The target is a plasmid stabilization protein from Bacteroidota, possibly a single domain of it.

Target sequence: MTDNYRIIFHPLAEIEYLDSVSWYEDNRTGLGIQFIREIEKKLNIIETNPYLYPIKKQMFREAVIDVFPYVIVYKIYKRKKSITIYSVFHTSRNPALKYRR

Starting nanobody, numbered sequentially along the chain: QVQLVESGGGLVQAGGSLRLSCAASGSNFSSRILGWYRQAPGKQRELVAAIDPDGRTFYADSVKGRFTLSRDNAKNTVYLQMNSLKPEDTAVYYCNVVTSSGYWGQGTQVTVSS

Computed backbone of the complex, before any changes:
């Protein structure tokens, strides 16, 4: 039987995501939707292959977004069958902020 | 949890209009970014429009200028007004919370005839 992992956003990660969508739309009309599409594409890969990306630090895994300078930071909770998204992180920011939750 | 039910689809001639509704139940409707997606047979589901908690709307290039997304927080409902419909808009339309995964409703069929 195939068990699906459920993606859950940490509340601060959801705020980061919304802020980034708005920021891209301010830069150019239509860029916000393109950003959402790229994030969802990566989340779908993570959902179907949670262990694909290696552990970087403190059990956090990182998935690089190809088109935008962002990294999705997540942890797998095997017993709960869930994946928590801890950050939608712009790669030009201080990297120490990736794991502060 | 937010539960979402789509309605308002139908058969319409090219150039016509339809209004889709997404009725939400549960908590936190007004705090979520909501999206309308569509899936044509044999194609991947695609996001076509989104609306944030402040009412700001975002549109894919393929629907910009033709589709208008709005929300009515008093009714816990999001509306997608679709104008100038084309046969290429034929699809099952779904609404969902943009940060959600794995939870898709039945959708509502939109069929645009030439």
């Amino acid at each position: 039987m195939t068990d699906n992992y459920r993606i859950i956003f940490h509340p601060l990660a959801e705020i980061e995501y919304l802020d980034s969508v708005s920021w891209y739309e301010d830069n150019r009309t239509g860029l916000g939707i393109q950003f959402i599409r790229e994030i969802e594409k990566k989340l779908n890969i993570i959902e179907t292959n949670p262990y694909l990306y290696p552990i970087k630090k403190q059990m956090f895994r990182e998935a690089v977004i190809d088109v935008f300078p962002y990294v999705i930071v997540y942890k797998i909770y095997k017993r709960k069958k869930s994946i928590t998204i801890y950050s939608v992180f712009h790669t030009s920011r201080n990297p120490a902020l990736k794991y502060r939750r | 949890q937010v539960q979402l039910v789509e309605s308002g689809g139908g058969l319409v001639q090219a150039g016509g209009s339809l209004r889709l509704s997404c009725a939400a139940s549960g908590s936190n409707f007004s705090s979520r970014i909501l999206g309308w997606y569509r899936q044509a047979p044999g194609k991947q589901r695609e996001l076509v429009a989104a609306i944030d908690p402040d009412g700001r709307t975002f549109y894919a290039d393929s629907v910009k200028g033709r589709f208008t997304l709005s929300r009515d927080n008093a009714k816990n409902t999001v509306y997608l007004q679709m104008n100038s419909l084309k046969p290429e808009d034929t699809a099952v339309y779904y609404c969902n919370v943009v940060t959600s995964s794995g939870y898709w409703g039945q959708g509502t069929q939109v069929t645009v005839s030439s």

All structures and effects on binding described here come from computer prediction, not from laboratory measurement.

The first step, T99V/S101T in CDR3, is predicted to be damaging. The binder's Thr99 lies against target Phe9, Glu14 and Tyr17 and hydrogen bonds to Glu14. Valine keeps the aromatic neighbors but gives up Glu14, moving toward Ile39, Glu40 and Leu43, while Thr101 settles against target Leu43 and Asn44. Losing the hydroxyl at 99 may matter, but the paired edits cannot be separated here.

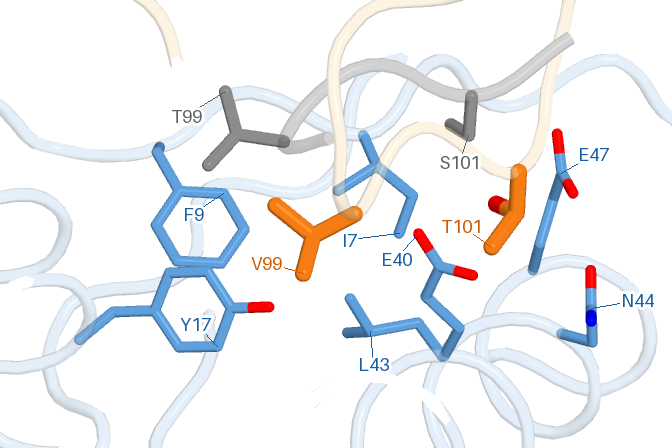
T99V/S101T, with old side chains in gray, new ones in orange and target residues, including Phe9, Tyr17, Glu40 and Leu43, in blue. These views use one predicted model apiece and draw its polar contacts as dashes; the discussion ignores those that don't recur across predictions.

F58H, in CDR2, is disfavored by the calculation. The binder's Phe58 covers target Val21, Glu25 and Ile33, and with histidine the complex cannot be placed with confidence. A more polar ring plausibly suits this largely greasy patch less well, though there are no reliable new contacts to check.

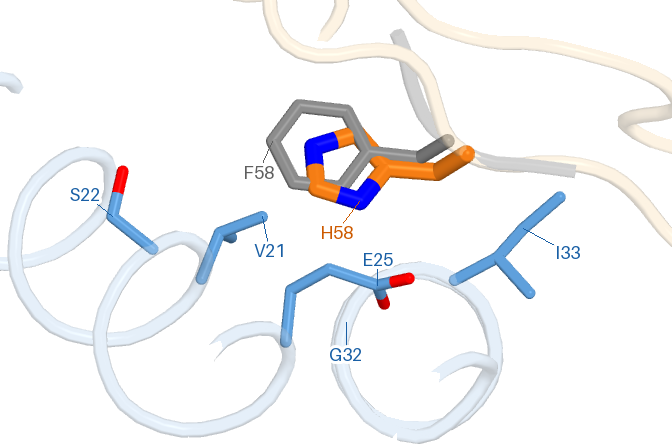
F58H beside target Val21, Glu25 and Ile33.

S101G is tolerated, with essentially no predicted change. The binder's Ser101 only grazes target Ile7 and Glu47, and glycine still brushes Glu47, so the serine seems to contribute little. The starting sequence remains the best design so far.

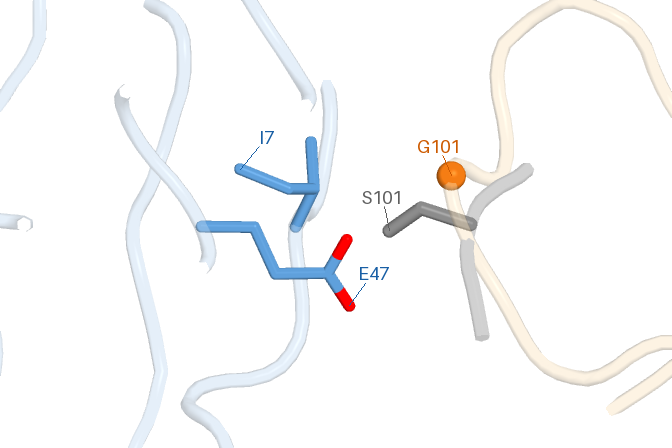
S101G near target Ile7 and Glu47.

T99L gives a poorer predicted binder. Like valine, leucine reaches target Ile39, Glu40 and Leu43 and makes a backbone hydrogen bond to Glu40, but abandons Glu14. The binder's Val98 also loses target Tyr17, which its Ile33 picks up. Both nonpolar replacements suggest that extra packing does not make up for threonine's hydrogen bond to Glu14.

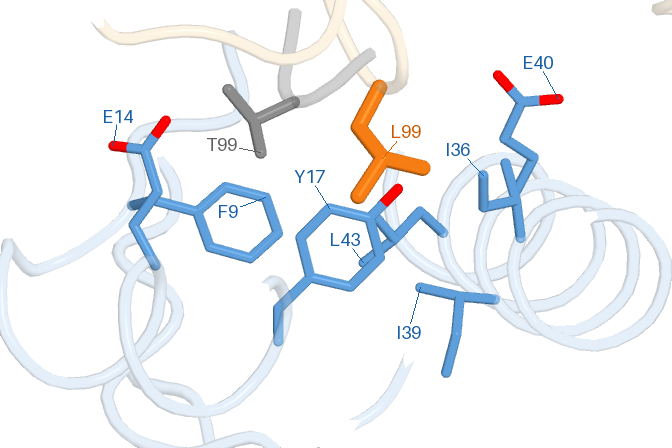
T99L among target Phe9, Glu14, Tyr17, Glu40 and Leu43.

The calculation is about neutral on F58P, and the edit is not kept. Proline retains target Glu25 and Ile33 while letting go of Val21. Set beside the histidine result, this suggests that nonpolar character matters more at binder position 58 than aromaticity does.

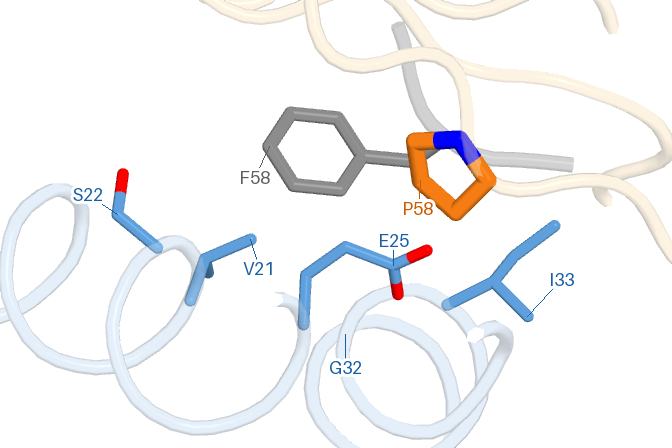
F58P with target Val21, Glu25 and Ile33.

D54R, in CDR2, is predicted to be advantageous and becomes the best design so far. Neither the aspartate nor the arginine touches the target consistently, so direct contacts do not explain the gain. One possibility is longer-range electrostatics, since the target surface facing CDR2 carries acidic residues such as Asp19, Glu25 and Asp26.

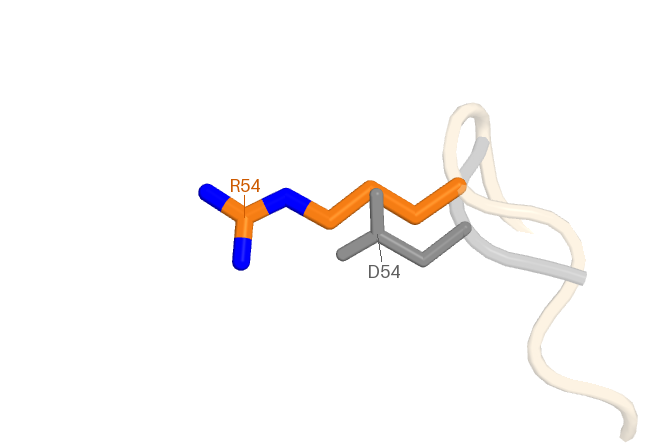
D54R, with no target residue close enough to be drawn.

S101K, made on top of Arg54, is favored by the calculation and is carried forward. Where serine skims target Ile7 and Glu47, lysine lightly touches Glu40, Asn44 and Glu47. These contacts are weak, but a flexible positive side chain near those glutamates is a reasonable source of the benefit.

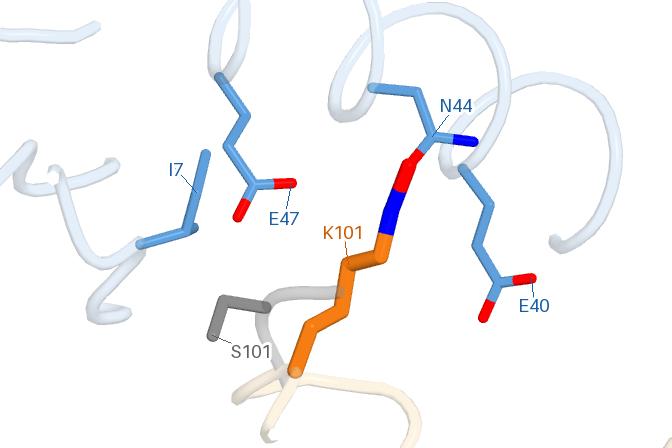
S101K near target Glu40, Asn44 and Glu47.

I33F, in CDR1, yields a better predicted binder and joins Arg54 and Lys101 in the best design so far. The binder's isoleucine rests on target Leu18, while phenylalanine spans Leu18 and Ile36. The salt bridge from binder Arg32 to target Glu14 disappears, so wider coverage of this hydrophobic surface appears to be worth more than that charge pair.

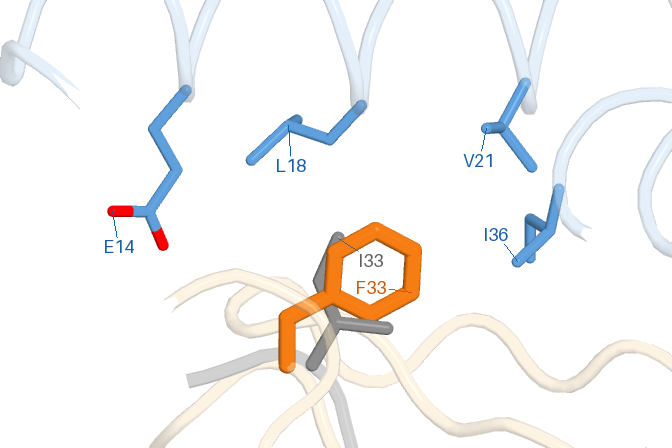
I33F with target Glu14, Leu18, Val21 and Ile36.

Putting serine back with K101S is predicted to be damaging. In the Phe33 design, the binder's Lys101 forms a salt bridge with target Glu40, and serine offers only a hydrogen bond to Glu47 in exchange. This supports the idea that charge and reach are what make lysine useful here.

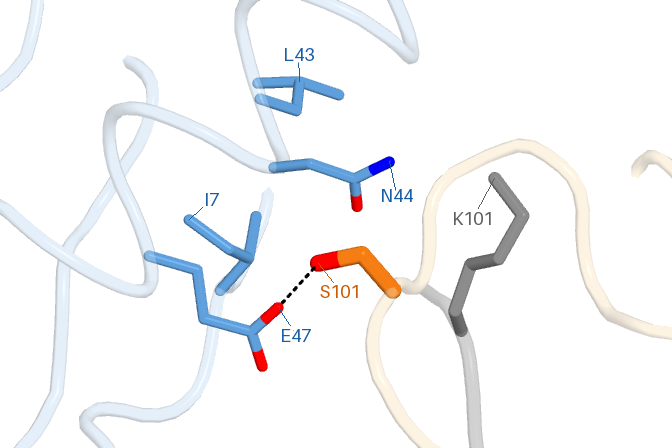
K101S near target Leu43, Asn44 and Glu47, with the old binder laid onto the new pose.

R56F, in CDR2, is disfavored. The binder's Arg56 hydrogen bonds to the backbone of target Ser22, lies along Glu25 and forms a salt bridge with Asp26. Phenylalanine cannot supply the polar interactions and finds no lasting contact. New hydrogen bonds, from binder Arg54 to target Ser22 and binder Ser100 to the backbone of target Phe9, apparently fail to compensate.

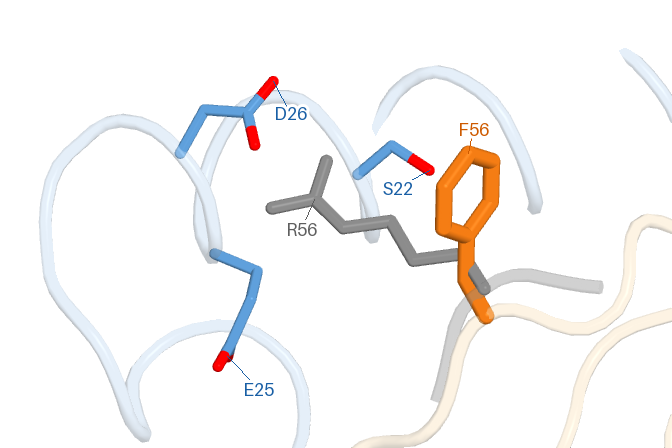
R56F beside target Ser22, Glu25 and Asp26.

V98I, in CDR3, is tolerated without a clear predicted gain, so valine stays. The longer side chain keeps target Tyr17 and also reaches Ile36. There is evidently room for it, although the added contact makes little difference alone.

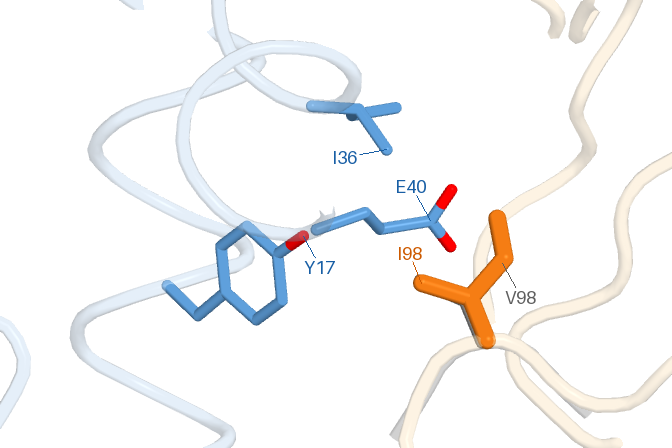
V98I with target Tyr17, Ile36 and Glu40.

F33S produces a much poorer predicted binder. Serine still touches target Leu18 but not Ile36, and the binder's Lys101 trades its salt bridge with target Glu40 for contact with Ile7. Binder Arg32 regains target Glu14 without rescuing the design. A small polar residue probably leaves this hydrophobic patch badly covered.

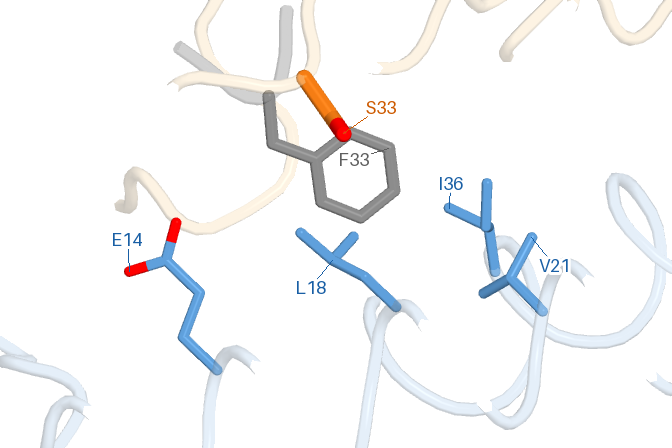
F33S facing target Leu18, Val21 and Ile36.

R56L is predicted to be severely damaging. Leucine only skims target Ser22, and arginine's hydrogen bond, its packing on Glu25 and its salt bridge with Asp26 are all gone. With both aromatic and aliphatic replacements disfavored, this acidic spot seems to call for a long, positive hydrogen bond donor.

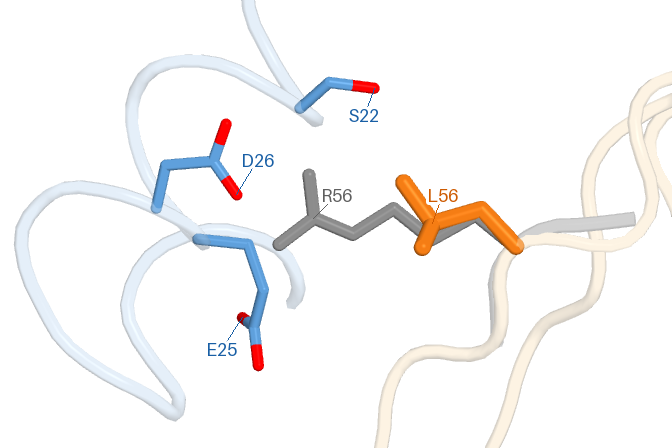
R56L beside target Ser22, Glu25 and Asp26.

S100K, in CDR3, makes little difference to the prediction and is not adopted. The binder's Ser100 hardly meets target Arg6, and lysine puts a like charge close to it. Any repulsion seems mild, but added positive charge evidently does not help everywhere.

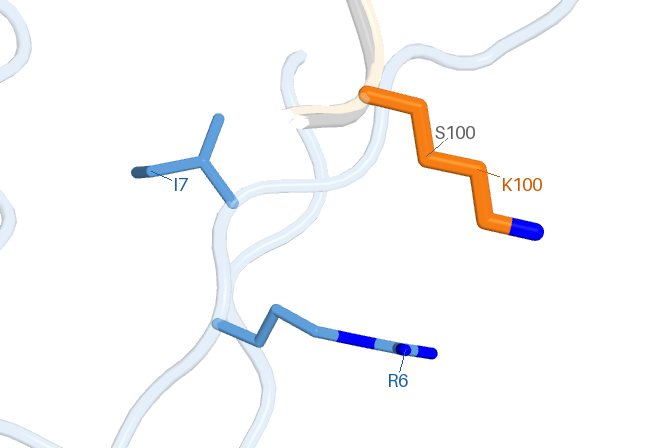
S100K near target Arg6 and Ile7.

F33P is tolerated, coming out about level with phenylalanine, which stays. Proline sits against target Glu14 and Leu18, and the binder's Val98 shifts from target Tyr17 to cover Ile36. Binder Arg32 recovers its salt bridge with target Glu14, and Ser100 hydrogen bonds to the backbone of target Phe9. A nonpolar ring plus these adjustments may explain why proline fares so much better than serine.

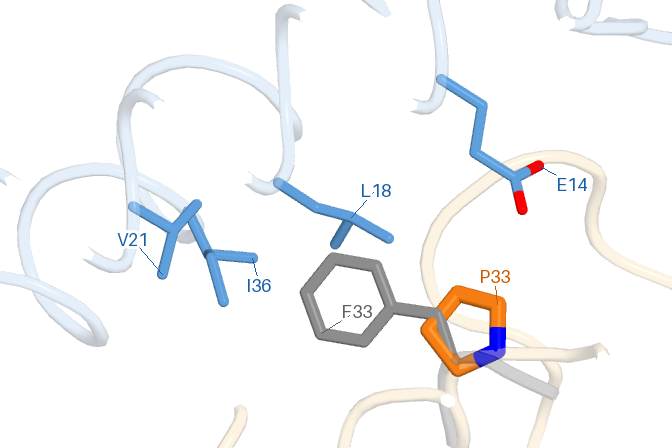
F33P with target Glu14, Leu18, Val21 and Ile36.

The CDR2 pair P53Y/F58L is strongly disfavored by the calculation. Tyrosine loses the contact that binder Pro53 makes with target Leu18. Leucine keeps target Glu25 and Ile33 and adds Gly32, but releases Val21 and Ser22. The binder's Arg56 also comes off target Glu25, and Lys101 loses Glu40, despite some new contacts elsewhere. Neither edit is tested alone, so the blame cannot be assigned.

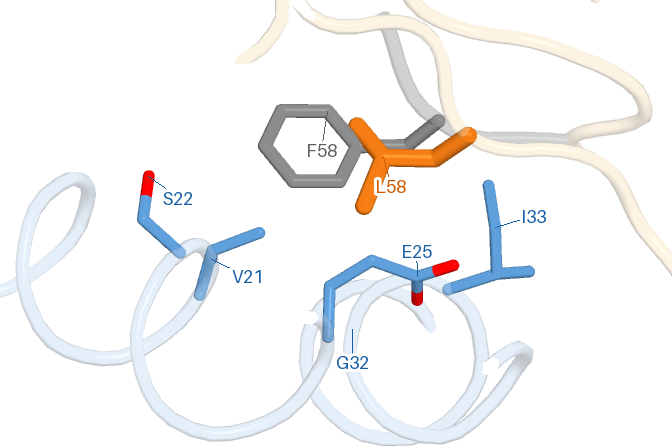
F58L, from the P53Y/F58L pair, with target Val21, Ser22, Glu25, Gly32 and Ile33.

D52S, also in CDR2, gives a far poorer predicted binder. The binder's Asp52 only grazes target Ser22, whereas serine touches and hydrogen bonds to Glu14 in a different binding pose. The aspartate may help hold the loop in shape, though its contacts do not show this. A residue that hardly meets the target is not necessarily free to change.

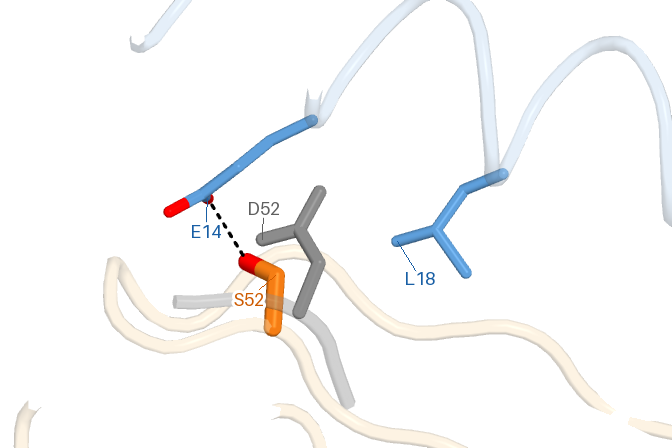
D52S near target Glu14 and Leu18, with the old binder laid onto the new pose.

D52K/R56L is predicted to be highly damaging. Lysine gains a hydrogen bond to target Ser22, but leucine again forfeits the arginine's interactions, and the binder's Pro53 loses target Leu18. R56L alone already carries a large penalty, so this step shows only that Lys52 does not rescue it.

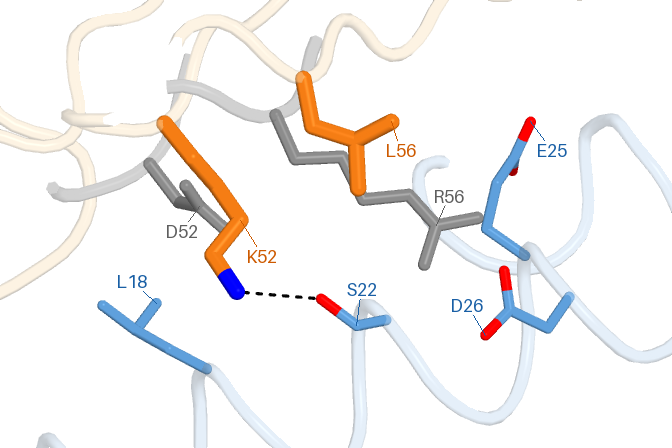
D52K/R56L with target Leu18, Ser22, Glu25 and Asp26.

V98I/S100G is favored by the calculation and is kept. Isoleucine again spans target Tyr17 and Ile36, while glycine drops serine's faint contact with Arg6. Since V98I alone is neutral on the same background, the gain seems to need Gly100, either by itself or together with Ile98. Extra backbone freedom could help CDR3 settle, but the contacts do not establish that.

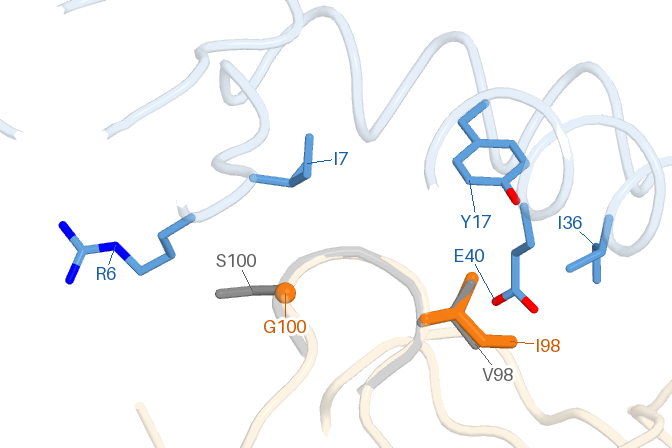
V98I/S100G with target Arg6, Tyr17, Ile36 and Glu40.

That makes I33F/D54R/V98I/S100G/S101K the best design overall, a far better predicted binder than the start, with a confidently modelled interface. In this model the binder's Arg54 forms a salt bridge with target Asp19, and its Phe33 also reaches target Val21.

Final sequence: QVQLVESGGGLVQAGGSLRLSCAASGSNFSSRFLGWYRQAPGKQRELVAAIDPRGRTFYADSVKGRFTLSRDNAKNTVYLQMNSLKPEDTAVYYCNVITGKGYWGQGTQVTVSS

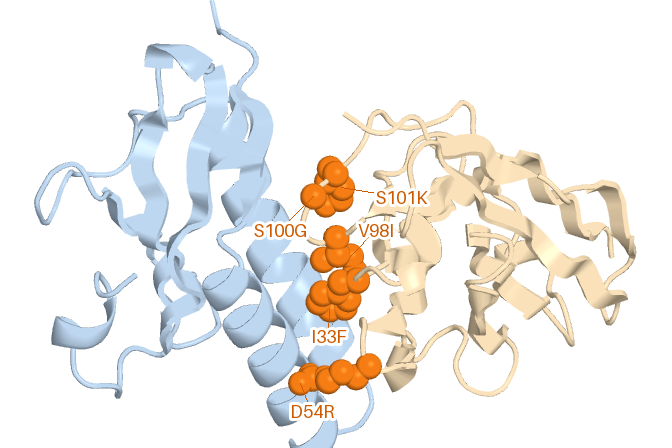
The final complex, with the target in pale blue, the binder in pale orange and side chains that differ from the start as orange spheres.

For this target, the predictions favor nonpolar cover over the helical patch of Tyr17, Leu18, Val21, Ile33 and Ile36. The binder supplies it with phenylalanine at 33 and 58, where proline is also tolerated, along with Pro53 and Ile98. Around that patch, they favor positive side chains facing the target's acids: Arg56 to Asp26, Arg54 to Asp19 and Lys101 to Glu40. Binder position 99 does best with threonine, which lies against target Phe9 and Tyr17 while hydrogen bonding to Glu14, and Gly100 is favored in the company of Ile98.

The binder's framework also contributes in the model, though no edit tests it: Tyr37 hydrogen bonds to target Glu40, Glu46 pairs with target Arg37, and Leu47 rests on target Ile33 and Ile36.

On the binder, the predictions argue against serine at 33 or 52, histidine at 58, the P53Y/F58L pair, and hydrophobic replacements for Arg56 or Thr99. Positive charge is favored where it has an acidic partner, and brings no predicted gain beside the target's Arg6.